# Reading substitutions in a minibinder against Contactin-4

A methionine, with its long, flexible, sulfur-containing side chain, sits on a strand of a fibronectin type-III domain of human Contactin-4. That domain is the target here, and the binder is a 92-residue minibinder.

Target sequence: PPEAVTIDEITDTTAQLSWRPGPDNHSPITMYVIQARTPFSVGWQAVSTVPELIDGKTFTATVVGLNPWVEYEFRTVAANVIGIGEPSRPSEKRRTEEA

Starting binder: SPIMAKKKDKDGNMIFANAEIEDGVLTIRMITFINPEAQGEKNAGEDIPDETEEIPIKVKDIDKIEEKIEDLTEDQKEAVRKLVKKAKEALQ

This is the structural model for those sequences.
């Protein structure tokens, strides 16, 4: 699984994230998916990012479309051609700025 | 350069597709991340296993992709069509 996500910057609607790859076993990682959770969410939900598609050689991304003044935690999920790996440990919880 | 595509379906599930070309075979794998809000309270708080599908097709048969994906949802088909378009561009 990827290493825990670091939140490098946060605004009212975005969060700049970075992470590190975990061991890749037998197959190279082909992409990453960012998931987020809030106290109000039912579980982890994939979120929109820039770049929209995060290839396996990319270790930073900007999450977009977040709600202002909401506490988020993020995790990364790596995928290869075989399937989905275990998710990273969640990031620290961080609240977006007010609008 | 990786061949990838993404599509959100009608329920808010996020469909991710990728492809690898090896030995004249295009292998398409789709991963669907379930939108927990679409599940309601039944599965609240659980990590629901996502669906994966693998569709191998010989590159020479790539124009027959519609026959291989008939049983998929329309949103899944659209993700595959985006992948195939990118794969054809890569094969030029």
């Amino acid at each position: 699984p990827p290493e825990a996500v670091t939140i490098d910057e946060i605004t009212d609607t975005t969060a700049q994230l970075s992470w590190r790859p975990g061991p890749d076993n037998h197959s190279p990682i082909t992409m990453y998916v960012i998931q987020a959770r809030t106290p109000f969410s039912v579980g982890w939900q994939a979120v929109s990012t820039v770049p929209e598609l995060i290839d396996g050689k990319t270790f930073t991304a900007t999450v977009v479309g977040l709600n202002p003044w909401v506490e988020y935690e993020f995790r990364t999920v790596a995928a290869n051609v075989i399937g989905i790996g275990e998710p990273s440990r969640p990031s620290e919880k961080r609240r977006t700025e007010e609008a | 350069s990786p061949i990838m595509a993404k599509k959100k379906d009608k329920d808010g599930n996020m469909i991710f597709a990728n492809a690898e070309i090896e030995d004249g075979v295009l292998t398409i794998r789709m991963i669907t991340f379930i939108n927990p809000e679409a599940q309601g309270e039944k599965n609240a708080g659980e990590d629901i296993p996502d669906e994966t599908e693998e569709i191998p097709i010989k590159v020479k048969d790539i124009d027959k992709i519609e026959e291989k994906i008939e049983d998929l949802t329309e949103d899944q088909k659209e993700a595959v069509r985006k992948l195939v378009k990118k794969a054809k561009e890569a094969l030029q």

Every structure and outcome below comes from a computational prediction, and none from an experiment. Each variant is made from the parent, meaning the best design so far, and compared with it. Target residues are always labelled as such, and all others belong to the binder.

1. Do M4→A in the first strand and the loop substitutions A38→K and A44→P do anything to binding at all? Result: yes, they are predicted to weaken it. Neither the start nor this variant can be placed reliably on the target, so contacts offer no explanation. The start remains the parent.

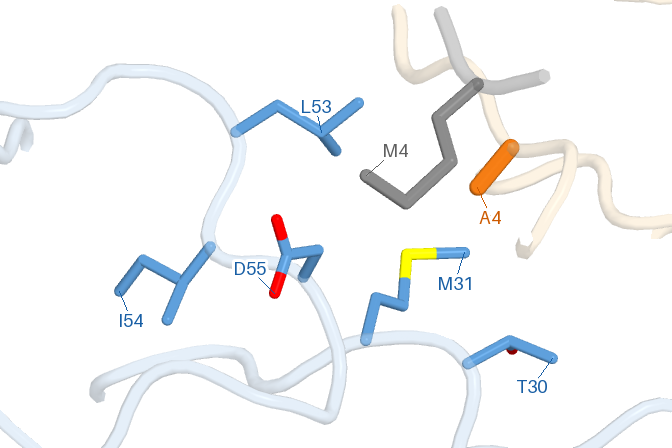
M4→A with target T30, M31, L53 and D55, showing the old side chain in gray, the new one in orange and target residues in blue. Dashes in these pictures mark polar contacts in a single prediction; the text goes by what most predictions agree on, which may be fewer bonds.

2. Do M4→W and K6→R in the first strand, with P36→M in a loop, weaken or strengthen binding? Result: neither; predicted binding is about steady. The binder's placement is still uncertain, so this says little about what these positions tolerate. The substitutions are not kept.

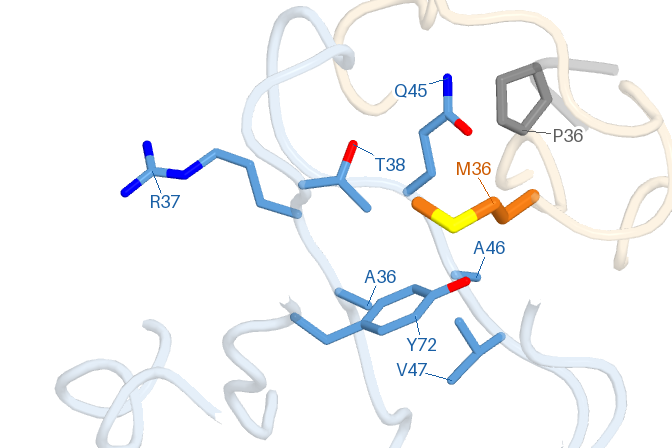
P36→M, with the old binder laid onto the new pose, near target R37, T38, Q45 and Y72.

3. Do A17→L in the second strand and R29→M in the third impair binding? Result: no, they improve it in the model. The binder now takes a well-defined position, with M29 against target V81 and I82, while L17 only grazes target M31. Trading a charge for a nonpolar chain plausibly suits that hydrophobic target loop, though neither substitution is tested alone. This variant becomes the parent.

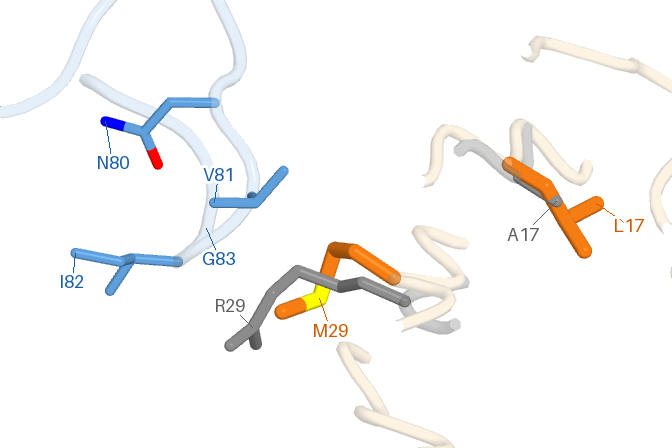
R29→M and A17→L with target N80, V81, I82 and G83.

4. M4→A with F33→I in the third strand: good idea or bad idea for binding? Result: bad idea; predicted binding drops sharply. In the parent, M4 lies against target M31, L53 and D55, and F33 covers target V33 and V77. With both side chains smaller, the model no longer settles on a placement, probably because two nonpolar contacts shrink at once.

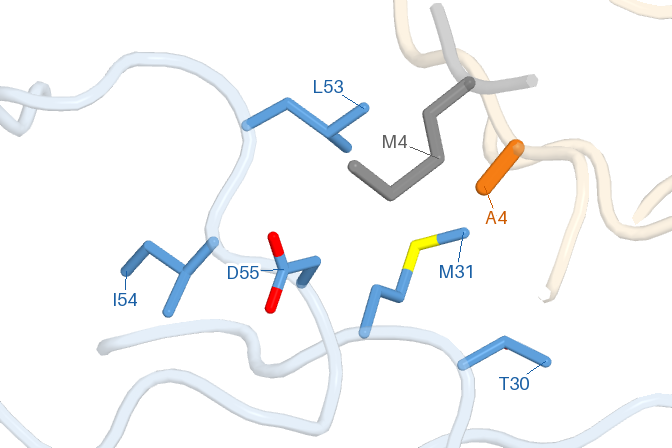
M4→A with target T30, M31, L53, I54 and D55.

5. Do M4→F and the loop substitution D47→E have any effect on binding? Result: yes, they weaken it in the prediction. The parent's M4 meets target M31, L53 and D55, and its D47 just reaches target R75, but the variant has no dependable placement. A rigid ring may fit less well than methionine, although the longer acid could also contribute.

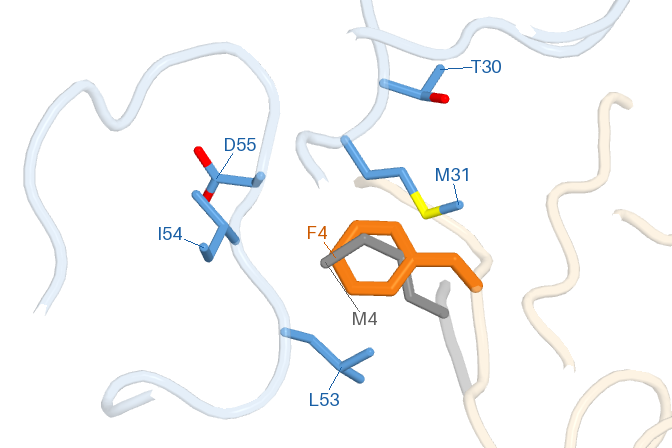
M4→F with target T30, M31, L53, I54 and D55.

6. Does the loop substitution D50→P weaken or strengthen binding? Result: it strengthens predicted binding greatly. Both residues rest on target I84, and elsewhere N18 gains a hydrogen bond to the backbone of target V81. Proline offers the isoleucine a nonpolar ring in place of a charge, which is probably a better match, and it may also stiffen the loop. This variant becomes the parent.

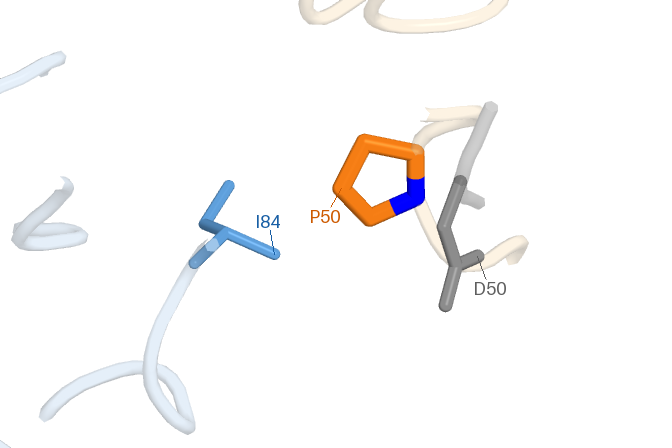
D50→P with target I84.

7. Does M4→R impair binding? Result: yes, modelled binding is impaired. Methionine contacts target M31, L53, I54 and D55. Arginine keeps only the last, forming a salt bridge with it, and adds a hydrogen bond to the backbone of target T30. Although P36 gains contact with target W44, N18 loses its hold on target M31 and the V81 backbone, and M29 leaves target V81. The new polar bonds apparently do not repay the lost nonpolar contact.

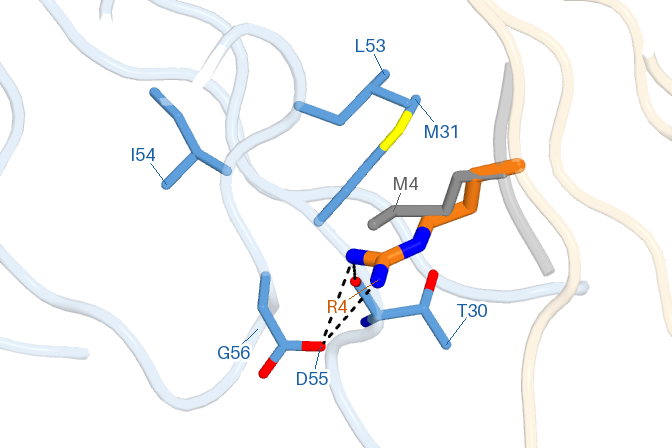
M4→R with target T30, M31, L53, I54 and D55.

8. Is A19→L in the second strand a good or a bad idea for binding? Result: a bad one; computed binding drops. Alanine brushes target V81, whereas leucine finds no consistent partner, and the hydrogen bond from N18 to the target V81 backbone disappears. The added bulk may shift the strand without offering the target anything.

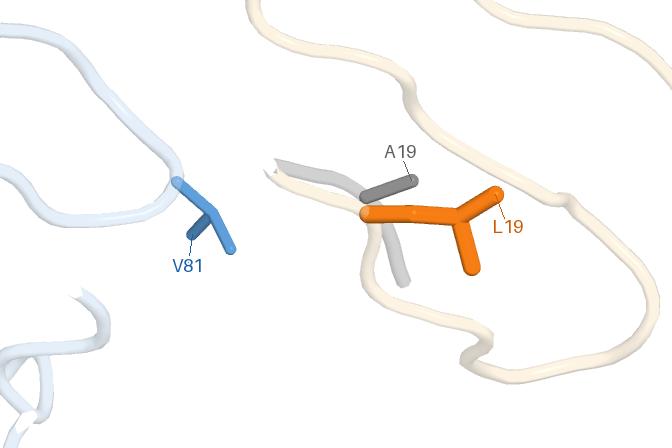
A19→L with target V81.

9. Does A19→L paired with the loop substitution E37→S change binding at all? Result: yes, it is predicted to weaken it. L19 again loses alanine's light touch on target V81, and both the N18 hydrogen bond and the M29 contact with that valine go. E37 leans on target V42, while serine only skims target V42 and Q45. Since A19→L is unfavorable alone, the serine need not be at fault.

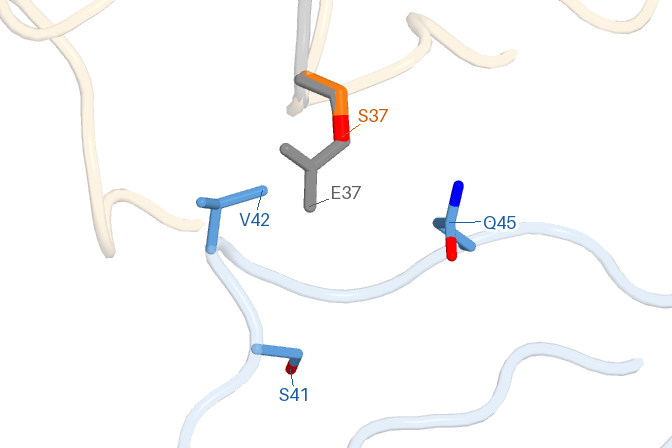
E37→S with target S41, V42 and Q45.

10. Do M4→F and the second-strand substitutions F16→L and E20→M weaken or strengthen binding? Result: they weaken predicted binding greatly. F4 keeps methionine's partners except target I54, L16 keeps target M31 and V33 but loses target L53, and position 20 stays on target V81. Hydrogen bonds from N18 to target V81 and from N35 to target Q45 also vanish. A poorer fit around target L53 is plausible, but no single substitution can be blamed.

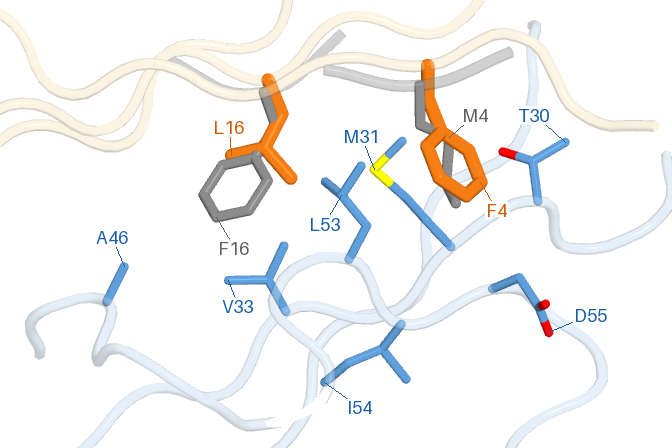
M4→F and F16→L with target M31, V33, L53, I54 and D55.

11. Do E20→Q, F33→S and E37→Y impair binding? Result: yes, severely, in the model. In the parent, E20 meets target V81, E37 meets target V42, and F33 spans target V33, Q35, V77 and I84. The variant cannot be placed with confidence. Replacing that broad ring with a small polar group is the likeliest cause, though it is not isolated.

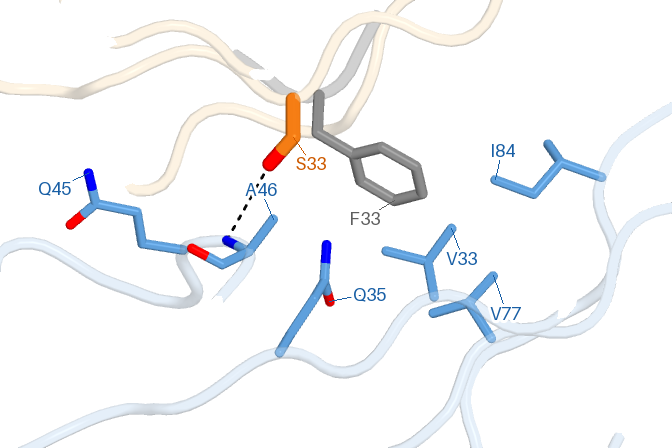
F33→S with target V33, Q35, V77 and I84.

12. How about A5→L in the first strand: good idea or bad? Result: bad idea; predicted binding falls. Either side chain makes only glancing contact with target L53, while the hydrogen bonds from N18 to target V81 and from N35 to target Q45 are lost. The larger residue may disturb how the binder sits, since the local contact does not explain the decline.

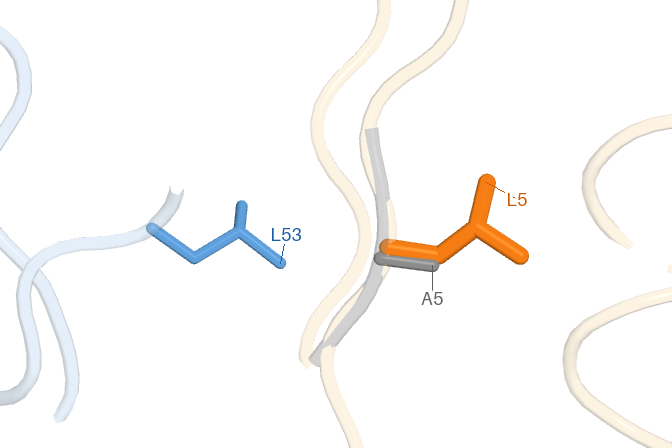
A5→L with target L53.

13. Do F16→E and D47→G do anything to binding? Result: yes, they weaken computed binding by a wide margin. E16 stays against target M31 and V33 but loses target L53, and glycine removes D47's salt bridge to target R75. F33 also leaves target Q35 and N35 loses its bond to target Q45, though E46 gains a salt bridge to target R37. Placing a charge on a nonpolar patch and breaking an ion pair could both be costly.

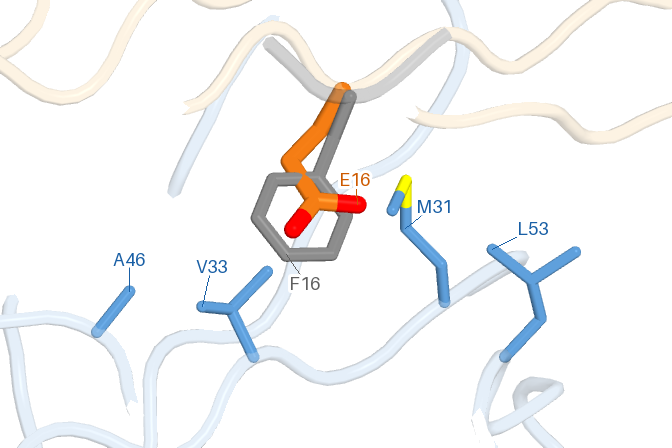
F16→E with target M31, V33, A46 and L53.

14. Do F16→I and A19→I strengthen binding or weaken it? Result: they weaken it greatly in the prediction. I16 holds target M31 and V33 but not target L53, and I19, like alanine, hardly reaches target V81. P36 gains target W44, but N18 loses its links to target M31 and V81, and M29 slips off target V81. Isoleucine seems to lack the ring's reach, and bulk at position 19 may add to the cost.

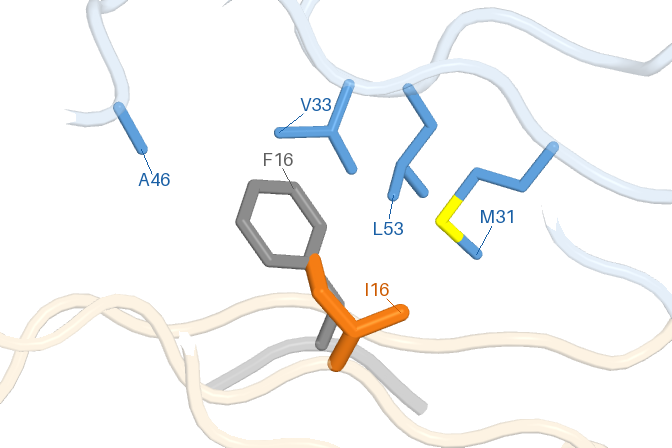
F16→I with target M31, V33, A46 and L53.

15. Do N18→I in the second strand, M29→L in the third and A44→P in a loop impair binding? Result: no, predicted binding improves. N18 contacts target T30 and M31 and hydrogen-bonds to target T30 and the V81 backbone. Isoleucine gives up both bonds but lies across target T30, M31, A79 and N80. L29 keeps target V81 and G83 while releasing target I82, T27 gains target V81, and position 44 still only brushes target V42. Broader nonpolar contact may outweigh the lost bonds, but the credit belongs to the set. This variant becomes the parent.

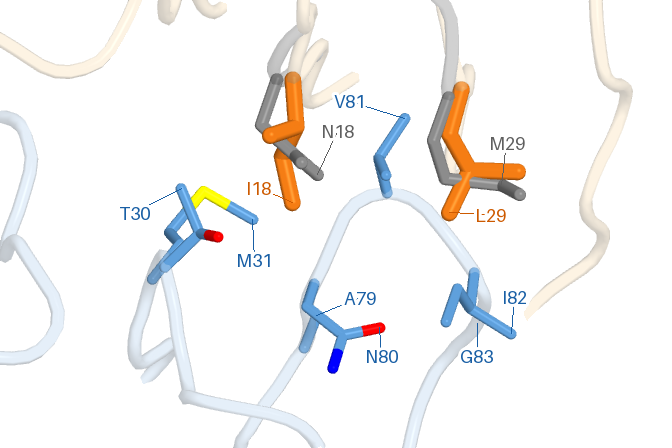
N18→I and M29→L with target T30, M31, A79, N80, V81, I82 and G83.

16. E37→L: good idea or bad idea for binding? Result: neither, really; modelled binding holds about steady. Leucine touches target V42 more lightly than glutamate does, and N35 loses its hydrogen bond to target Q45. Neither that bond nor the charge at position 37 appears essential here. The parent stays.

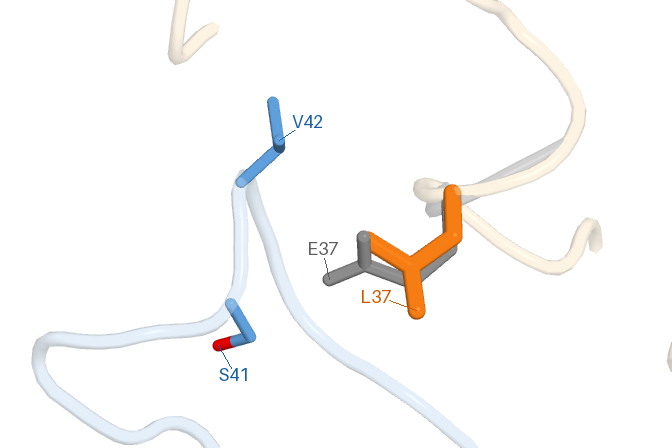
E37→L with target S41 and V42.

17. Does E37→W make any difference to binding? Result: not really, it is predicted to be neutral. The side chain moves from target V42 to target S41. M4, N43 and D47 gain contacts with target T30, V42 and W44 respectively, while hydrogen bonds are lost from N35 to target Q45 and between the backbones of G45 and target V42. Gains and losses may cancel, and the substitution is not kept.

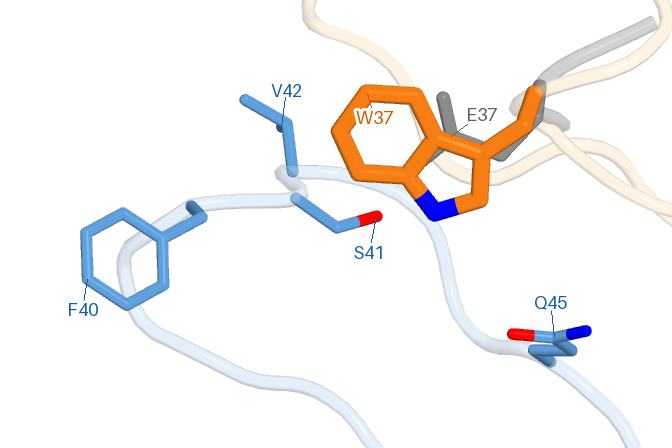
E37→W with target F40, S41, V42 and Q45.

18. Does M4→G weaken or strengthen binding? Result: it weakens predicted binding. Methionine lies against target M31, L53 and D55, whereas glycine scarcely reaches target L53. K6 also loses target L53, and I18 loses target T30. This suggests that methionine both supplies contact and helps seat its neighbors.

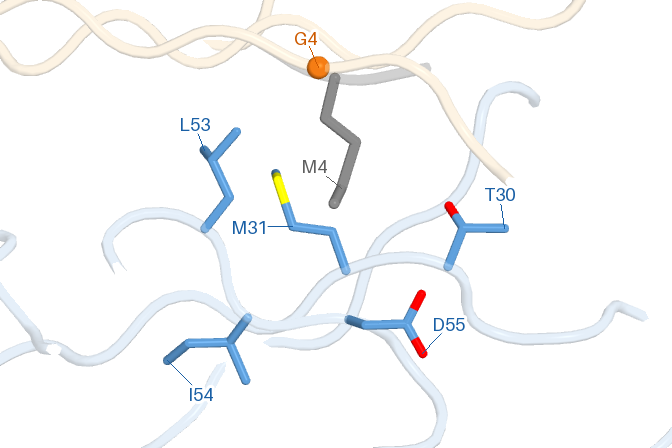
M4→G with target T30, M31, L53, I54 and D55.

The best design overall is variant 15. It carries A17→L, N18→I, R29→L (by way of methionine), A44→P and D50→P, ranks far above the start, and has a confidently predicted interface.

Final binder: SPIMAKKKDKDGNMIFLIAEIEDGVLTILMITFINPEAQGEKNPGEDIPPETEEIPIKVKDIDKIEEKIEDLTEDQKEAVRKLVKKAKEALQ

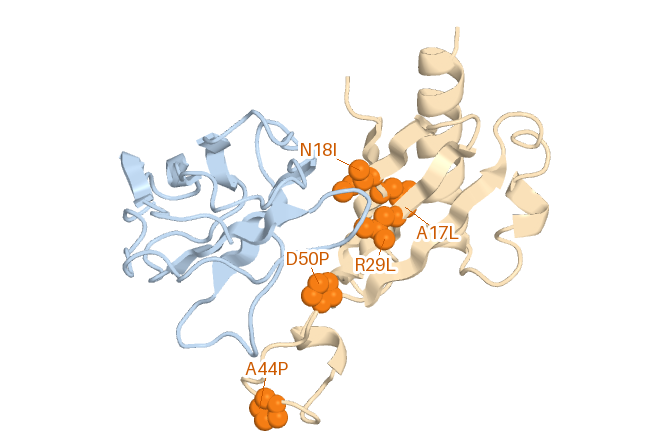
The whole final complex, with the target in pale blue, the binder in pale orange and side chains that differ from the start as orange spheres.

For this target, the predictions favor nonpolar side chains presented on strands. Flexible M4 and aromatic F16 share the patch around target M31 and L53, while aromatic F33 covers target V33, Q35, A46 and I84. Every variant replacing either ring fares far worse, though each also carries other substitutions. Aliphatic residues at positions 18 and 29 appear to suit the target stretch from A79 to G83, and proline at position 50, against target I84, gives the clearest gain from a single substitution.

In the binder's loops, the models place acidic D47 against target R75, P36 along target V42 to Q45, and the G45 backbone in a hydrogen bond with target V42. Position 37 is permissive, accepting glutamate, leucine or tryptophan about equally. The predictions argue against arginine or glycine at position 4, leucine in place of the alanines at 5 and 19, and smaller or polar replacements for the rings at 16 and 33.